User: The target is a PilZ domain-containing protein from Alphaproteobacteria, with this sequence: MSIAHVCVDEAGSSRVDEKRKHPRTEVNEPGYVSSGGSVMHCTIVNISPEGAAIEVENPAFVPHRFRLVMARDASVVYECQVIWSKKTRIGVSFVATA

The starting binder is a 90-residue minibinder: NSARQRRKDRIQTPIAEEAMEFLERELEKVKKAKSLKSLEYHYNRLAQNLKSLLQLLSPKVRRKFAKRGKRIIEEAKRVAEKKEKEFKNQ

Predicted starting complex, target first:
Amino acid sequence: MSIAHVCVDEAGSSRVDEKRKHPRTEVNEPGYVSSGGSVMHCTIVNISPEGAAIEVENPAFVPHRFRLVMARDASVVYECQVIWSKKTRIGVSFVATA
Amino acid sequence: NSARQRRKDRIQTPIAEEAMEFLERELEKVKKAKSLKSLEYHYNRLAQNLKSLLQLLSPKVRRKFAKRGKRIIEEAKRVAEKKEKEFKNQ
């Protein structure tokens, strides 16, 4: 499955996602998926300025848009949009907060 | 350190209150579930959220909400077990 000259493959992969502007840093740090009063633990597997991959126990509970909160510092918050989801792993891009 | 911790506790208290309200809404969905699949979805969502919340909260804030959280999960377990038996007998 593809979209014009932006090669968006199956499961929402995109050309931007295939060619990252910055390498992902493996961190394996605890975090939280926050949305509408829901707070769910996750593991931030890797991170870059543009996005992250997270591991969650039940991805069915993760909305398409959510806030990712760092467990070590709740003031560190990323606005996220889900790009792909495979089993318990979810890839997100960070969206502008204005 | 203690000033920083007090600031974190002040930030966490309203987060915990909103989370408890979310859990109470999920409990109502457990009570109203009309299928085994819906029952399991809402119970698991409630349980996972409570576990995550308790891991997030400082010990002081966690203690403030402990009895409320315990009542919610115990009621959810009671209702879910009863309804699961009812659905499996159909």

All structures and outcomes here are model predictions, not experimental results.

With the starting binder as the reference, would F22V plus N44H be predicted to mature affinity?

Reply: No, the pair is predicted to erode affinity severely. In the reference, F22 on the binder's first helix lies against the target's G37 and S38, while N44 on its second helix only grazes the target's F61. The variant cannot be placed reliably on the target. Valine may be too short to replace the ring, but either mutation could be responsible.

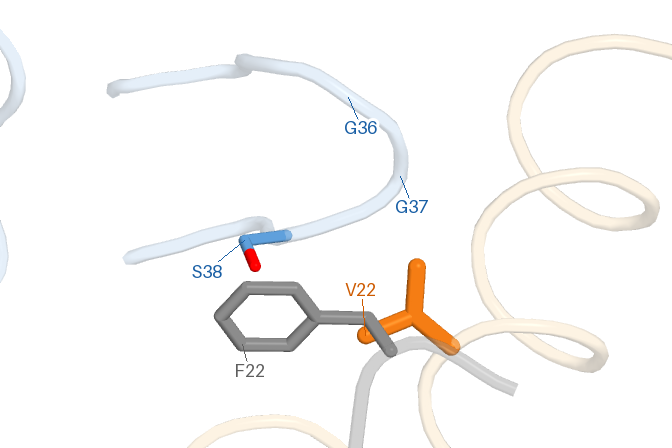
F22V near target G36, G37 and S38, with the old side chain in gray, the new one in orange and target residues in blue. Each close-up shows one of several predicted models, with close polar atoms joined by dashes; the text follows the consensus of the predictions, so the two can differ.

User: Is the N49I design expected to bind more tightly than the reference?

Reply: No, predicted binding is far weaker. Binder N49 rests against the target's S38 and hydrogen-bonds both to it and to the backbone of V39. An isoleucine side chain can make neither bond, which probably explains why no dependable binding mode emerges.

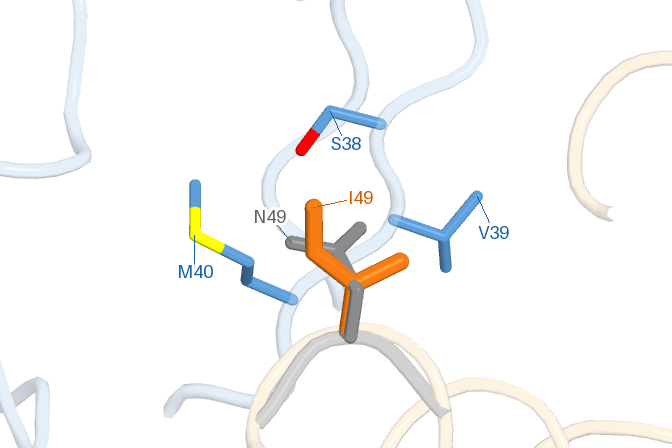
N49I overlaid on the reference pose, beside target S38, V39 and M40.

User: Is modelled binding preserved with E18G and L53F together?

Reply: No, it is predicted to fall sharply, and the binder's placement becomes uncertain. Binder E18 only brushes target G37, as binder L53 does target V39, so the contacts say little. Glycine could loosen the first helix, or phenylalanine could crowd its neighbours; this design does not separate the two.

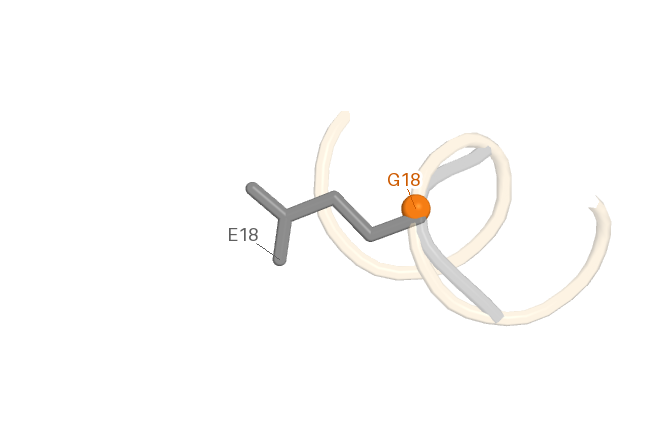
E18G overlaid on the reference pose, with no target residue near enough to show.

User: Summarise the predicted binding consequence of Q48K with L56N.

Reply: Much reduced binding is expected. In the reference, binder Q48 leans on target F61 and binder L56 on target Y32, whereas the variant has no well-defined complex. One mutation adds a charge beside an aromatic ring and the other makes a hydrophobic contact residue polar, so either might be costly.

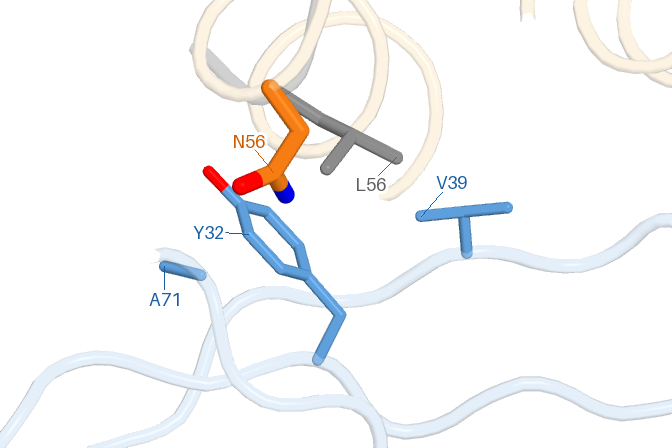
L56N superimposed on the reference pose, with target Y32, V39 and A71.

User: Are F22T and L56W together predicted to weaken the interaction?

Reply: Yes, the modelled interaction weakens greatly, leaving no trustworthy arrangement of the chains. Threonine removes the ring that covers the target's G37 and S38, and tryptophan needs more room than the leucine beside the target's Y32. Losing binder F22 is again a possible cause, though again it is not the only change.

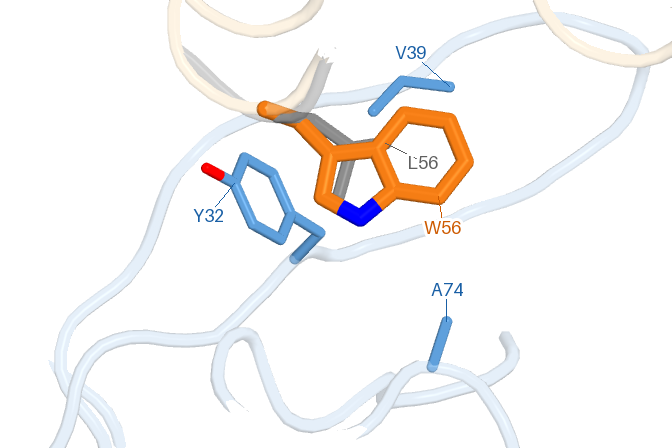
L56W superimposed on the reference pose, with target Y32, V39 and A74.

User: Would the predictions count N49H as an affinity-maturing change?

Reply: No, computed affinity erodes badly, and the binder finds no clear position. Histidine can form hydrogen bonds, so polarity alone seems insufficient here. The bonds to the target's S38 and V39 backbone probably depend on the size and geometry of asparagine's amide.

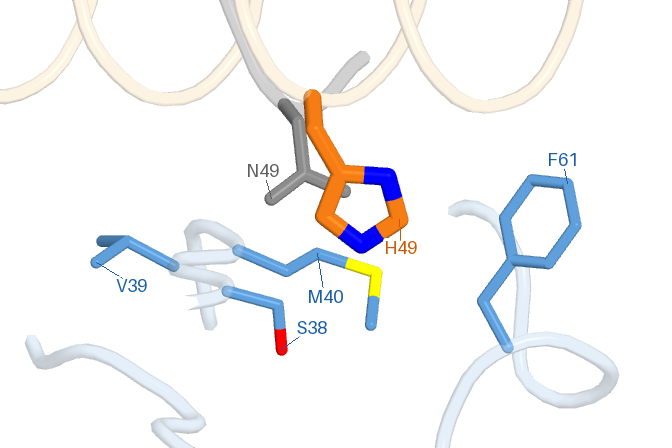
N49H with target S38, V39, M40 and F61.

User: Does A19R give tighter predicted binding than the reference?

Reply: No, binding is expected to be much weaker. Binder A19 makes only glancing contact with target G37, and with arginine the complex cannot be modelled with confidence. A long, charged side chain may not fit where the first helix approaches this target loop.

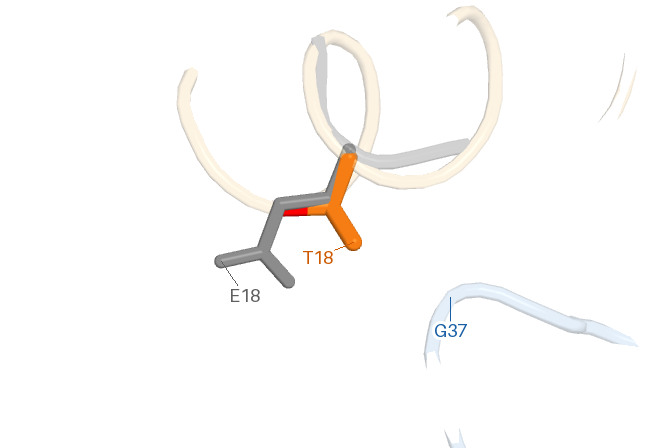
E18T, the mutation in the next question, overlaid on the reference pose beside target G37.

User: Is modelled binding preserved with E18T?

Reply: No, it is predicted to drop steeply, with no reliable placement. Binder E18 scarcely reaches target G37, so direct contacts do not explain the loss. Glutamate's charge or its preference for helices may matter.

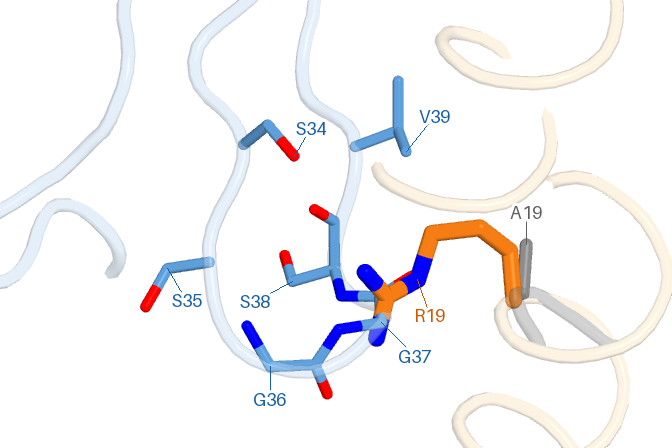
A19R, from the preceding question, overlaid on the reference pose beside target S34 through V39.

User: Summarise what R45W is predicted to do to binding.

Reply: Modelled binding is greatly reduced. Binder R45 lies against target F61, while the tryptophan variant has no convincing docked position. Arginine's flexible chain and flat, charged tip can both suit an aromatic neighbour, and a rigid double ring may be unable to reproduce that fit.

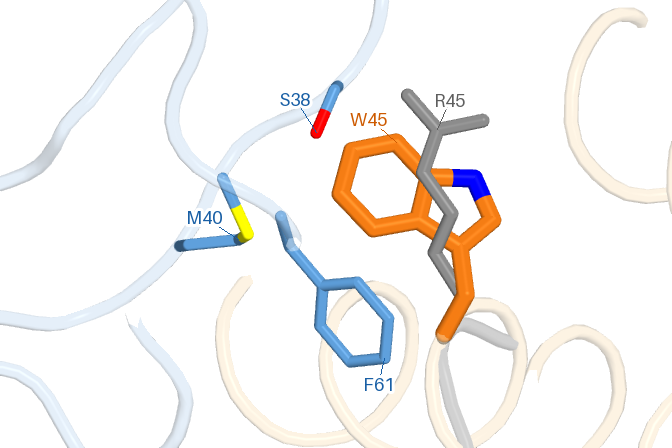
R45W placed on the reference pose, with target S38, M40 and F61.

User: Is N49F expected to weaken the interaction?

Reply: Yes, the predicted interaction is far weaker and its geometry unresolved. Phenylalanine cannot supply asparagine's hydrogen bonds to the target's S38 and V39. Together with isoleucine and histidine, it suggests that this spot against the target's strand needs a compact amide.

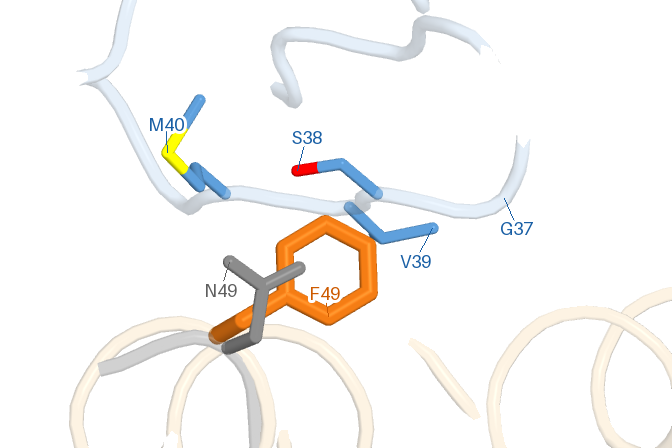
N49F placed on the reference pose, with target G37, S38, V39 and M40.

User: Would E18R be expected to mature affinity?

Reply: No, predicted affinity erodes heavily. The faint contact between binder E18 and target G37 gives way to an uncertain complex. Arginine is comfortable in helices, so helix stability alone is an unlikely explanation. Glycine, threonine and arginine all remove a negative charge, which may be the common cause, although the contacts do not show it.

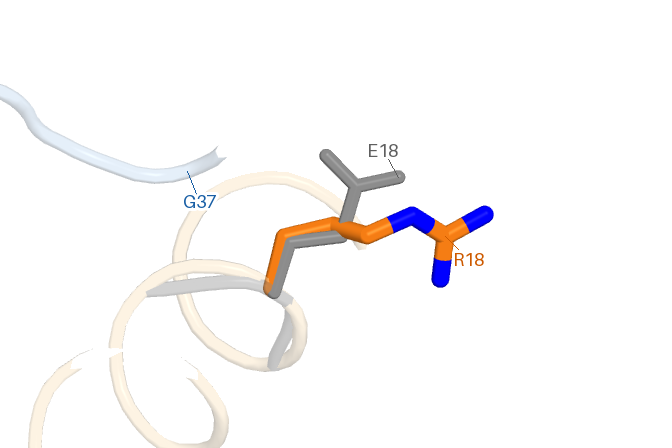
E18R overlaid on the reference pose, near target G37.

User: Is the F22D design predicted to bind more tightly than the reference?

Reply: No, computed binding is far weaker, with no settled orientation on the target. This time binder F22 changes alone. Its broad ring can lie flat over the target's G37 and S38, where glycine leaves the backbone accessible, and a small, charged aspartate is probably a poor cover for that surface.

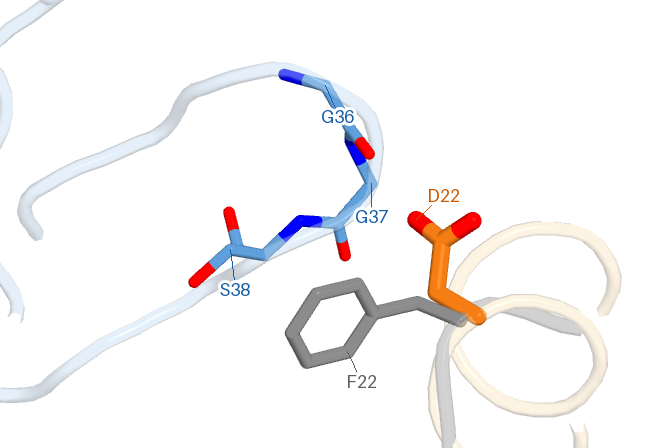
F22D overlaid on the reference pose, near target G36, G37 and S38.

User: Is predicted binding preserved with Q48F?

Reply: It is preserved and improved in the prediction. Binder Q48 rests only on target F61, whereas F48 keeps that contact and also reaches the target's M40, E57 and N58. The ring seems to fill more of this patch, with methionine and phenylalanine as suitable nonpolar partners. The Q48F design becomes the reference.

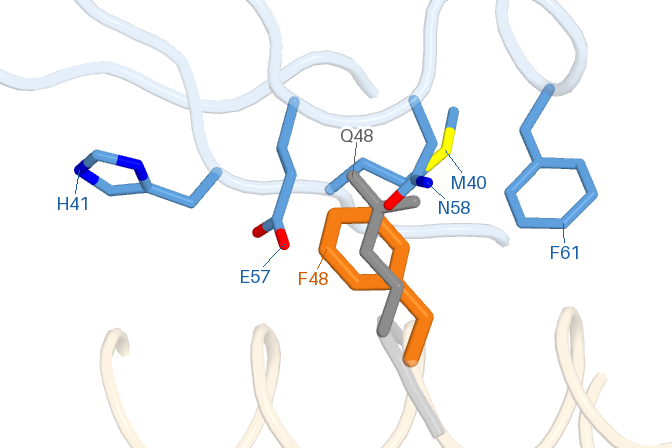
Q48F with target M40, H41, E57, N58 and F61.

User: Summarise the expected effect of adding R45I.

Reply: Predicted binding is strongly reduced. Binder R45 sits against target F61, and with isoleucine the binder can no longer be positioned with any certainty. Since tryptophan also fares poorly, hydrophobicity appears to be no substitute for arginine's reach or charge. The reference keeps R45.

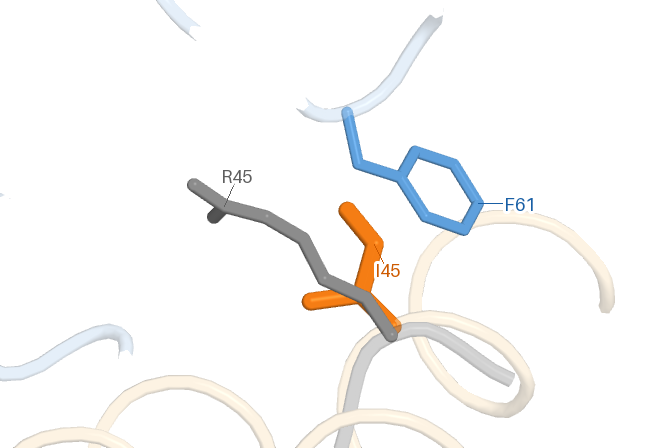
R45I beside target F61.

User: Does N44T weaken the modelled interaction?

Reply: No, the interaction is predicted to tighten. Binder N44 only skims target F61, while T44 packs against it. Threonine's methyl group plausibly offers the ring a better nonpolar surface than the amide does. The reference now carries N44T and Q48F.

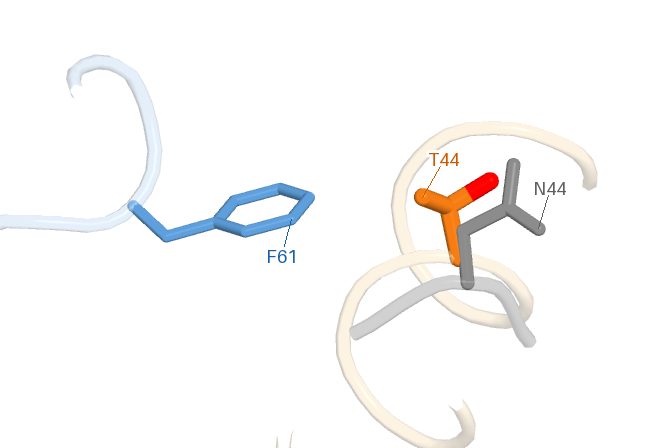
N44T beside target F61.

User: Would R25S be predicted to mature affinity?

Reply: No, it erodes computed affinity. In the current reference, binder R25 hydrogen-bonds to the backbone of target G36. S25 makes no lasting contact with the target, presumably because it is too short, and binder F48 also loses its contact with target N58. The arginine may help steady the whole interface, and it stays.

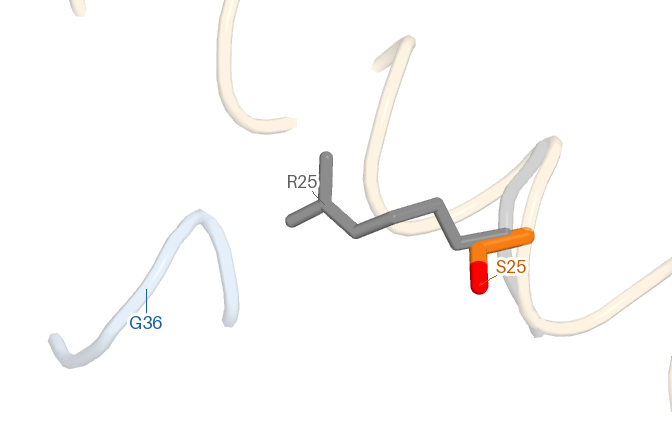
R25S beside target G36.

User: With P14A and F48Q together, is the binder expected to bind more tightly than the reference?

Reply: Yes, it is predicted to bind more tightly. Binder position 14 has no stable target contact as either proline or alanine. Returning position 48 to glutamine keeps the target's M40 and F61 but gives up H41, E57 and N58, all touched by F48 in the reference. Meanwhile, binder S52 gains packing against target Y32 and V39.

Replacing a proline may regularise the first helix and let the binder settle differently, outweighing the lost ring, but P14A is not tested alone. Both mutations carry forward, so the reference differs from the start by P14A and N44T.

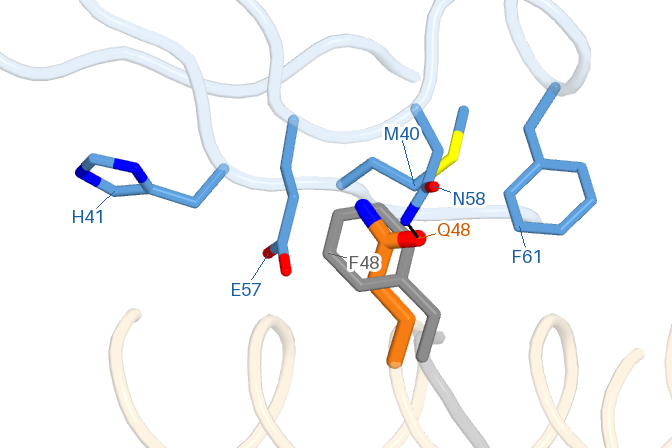
F48Q with target M40, H41, E57, N58 and F61.

User: Is modelled binding preserved when Q48Y is added?

Reply: It is predicted to be preserved and improved. Binder Q48 touches target M40 and F61; Y48 keeps both, extends to the target's E57 and N58, and hydrogen-bonds to the backbone of its H41. Tyrosine appears to combine the broad packing of an aromatic ring with a polar anchor from its hydroxyl. This design becomes the reference.

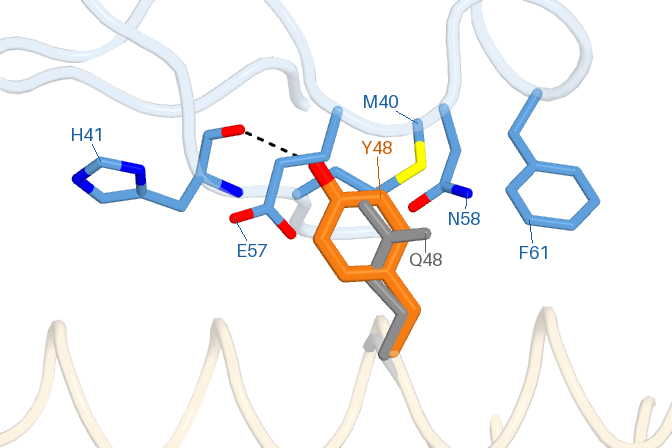
Q48Y with target M40, H41, E57, N58 and F61.

User: Summarise the predicted binding consequence of I11V with T44Q.

Reply: Greatly reduced binding is expected. Binder I11 nestles against target A74 and S75, while the shorter V11 holds no steady contact. Binder T44 packs against target F61, which Q44 hardly touches, and binder Q55 also loses its contact with target Y32. Packing suffers at both mutated sites, so the loss cannot be assigned to one, and neither mutation is kept.

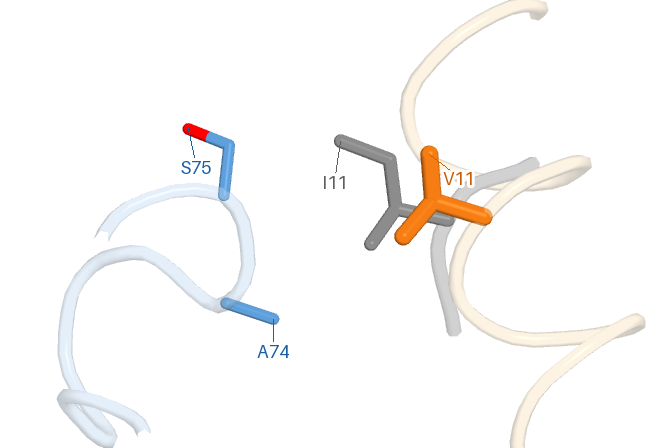
I11V beside target A74 and S75.

User: Which design is best overall?

Reply: The one carrying P14A, N44T and Q48Y, which is predicted to bind far better than the starting binder and has a confidently modelled interface. Its sequence is: NSARQRRKDRIQTAIAEEAMEFLERELEKVKKAKSLKSLEYHYTRLAYNLKSLLQLLSPKVRRKFAKRGKRIIEEAKRVAEKKEKEFKNQ

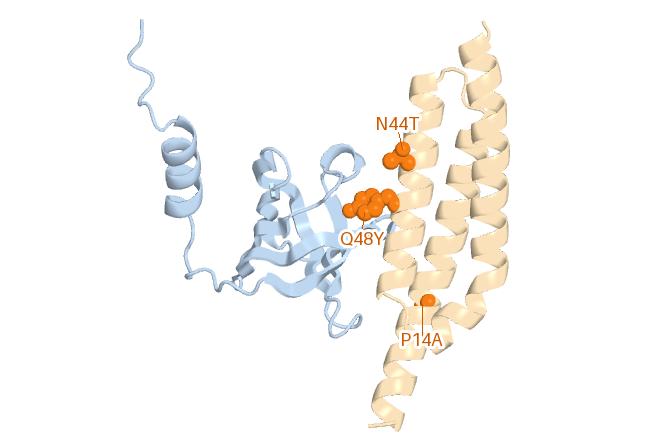
The whole final complex, with the target in pale blue, the binder in pale orange and side chains that differ from the start as orange spheres.

User: What does this target want from a binder?

Reply: The predictions favor a helix laid along the target's S38 to H41 strand, with packing around its F61 and Y32. On that second binder helix, they favor asparagine at 49 for hydrogen bonds to target S38 and V39, and tyrosine at 48 to cover target M40, E57, N58 and F61 while bonding to the H41 backbone. Threonine at 44 and arginine at 45 join binder Y41 around target F61. Binder S52 also bonds to the target's H41 backbone and, with Q55 and L56, meets target Y32, though none of these three is varied alone.

On the first helix, the predictions favor the ring of F22 over target G37 and S38, the long R25 reaching the backbone of target G36, and probably isoleucine at 11 against target A74 and S75. They also favor keeping E18 and a small A19, and possibly alanine over proline at 14, although these binder residues make little or no direct contact.

The changes to avoid, by these predictions, are bulkier replacements for N49, hydrophobic replacements for R45, small polar residues at 22 or 25, arginine at 19 and loss of the glutamate at 18.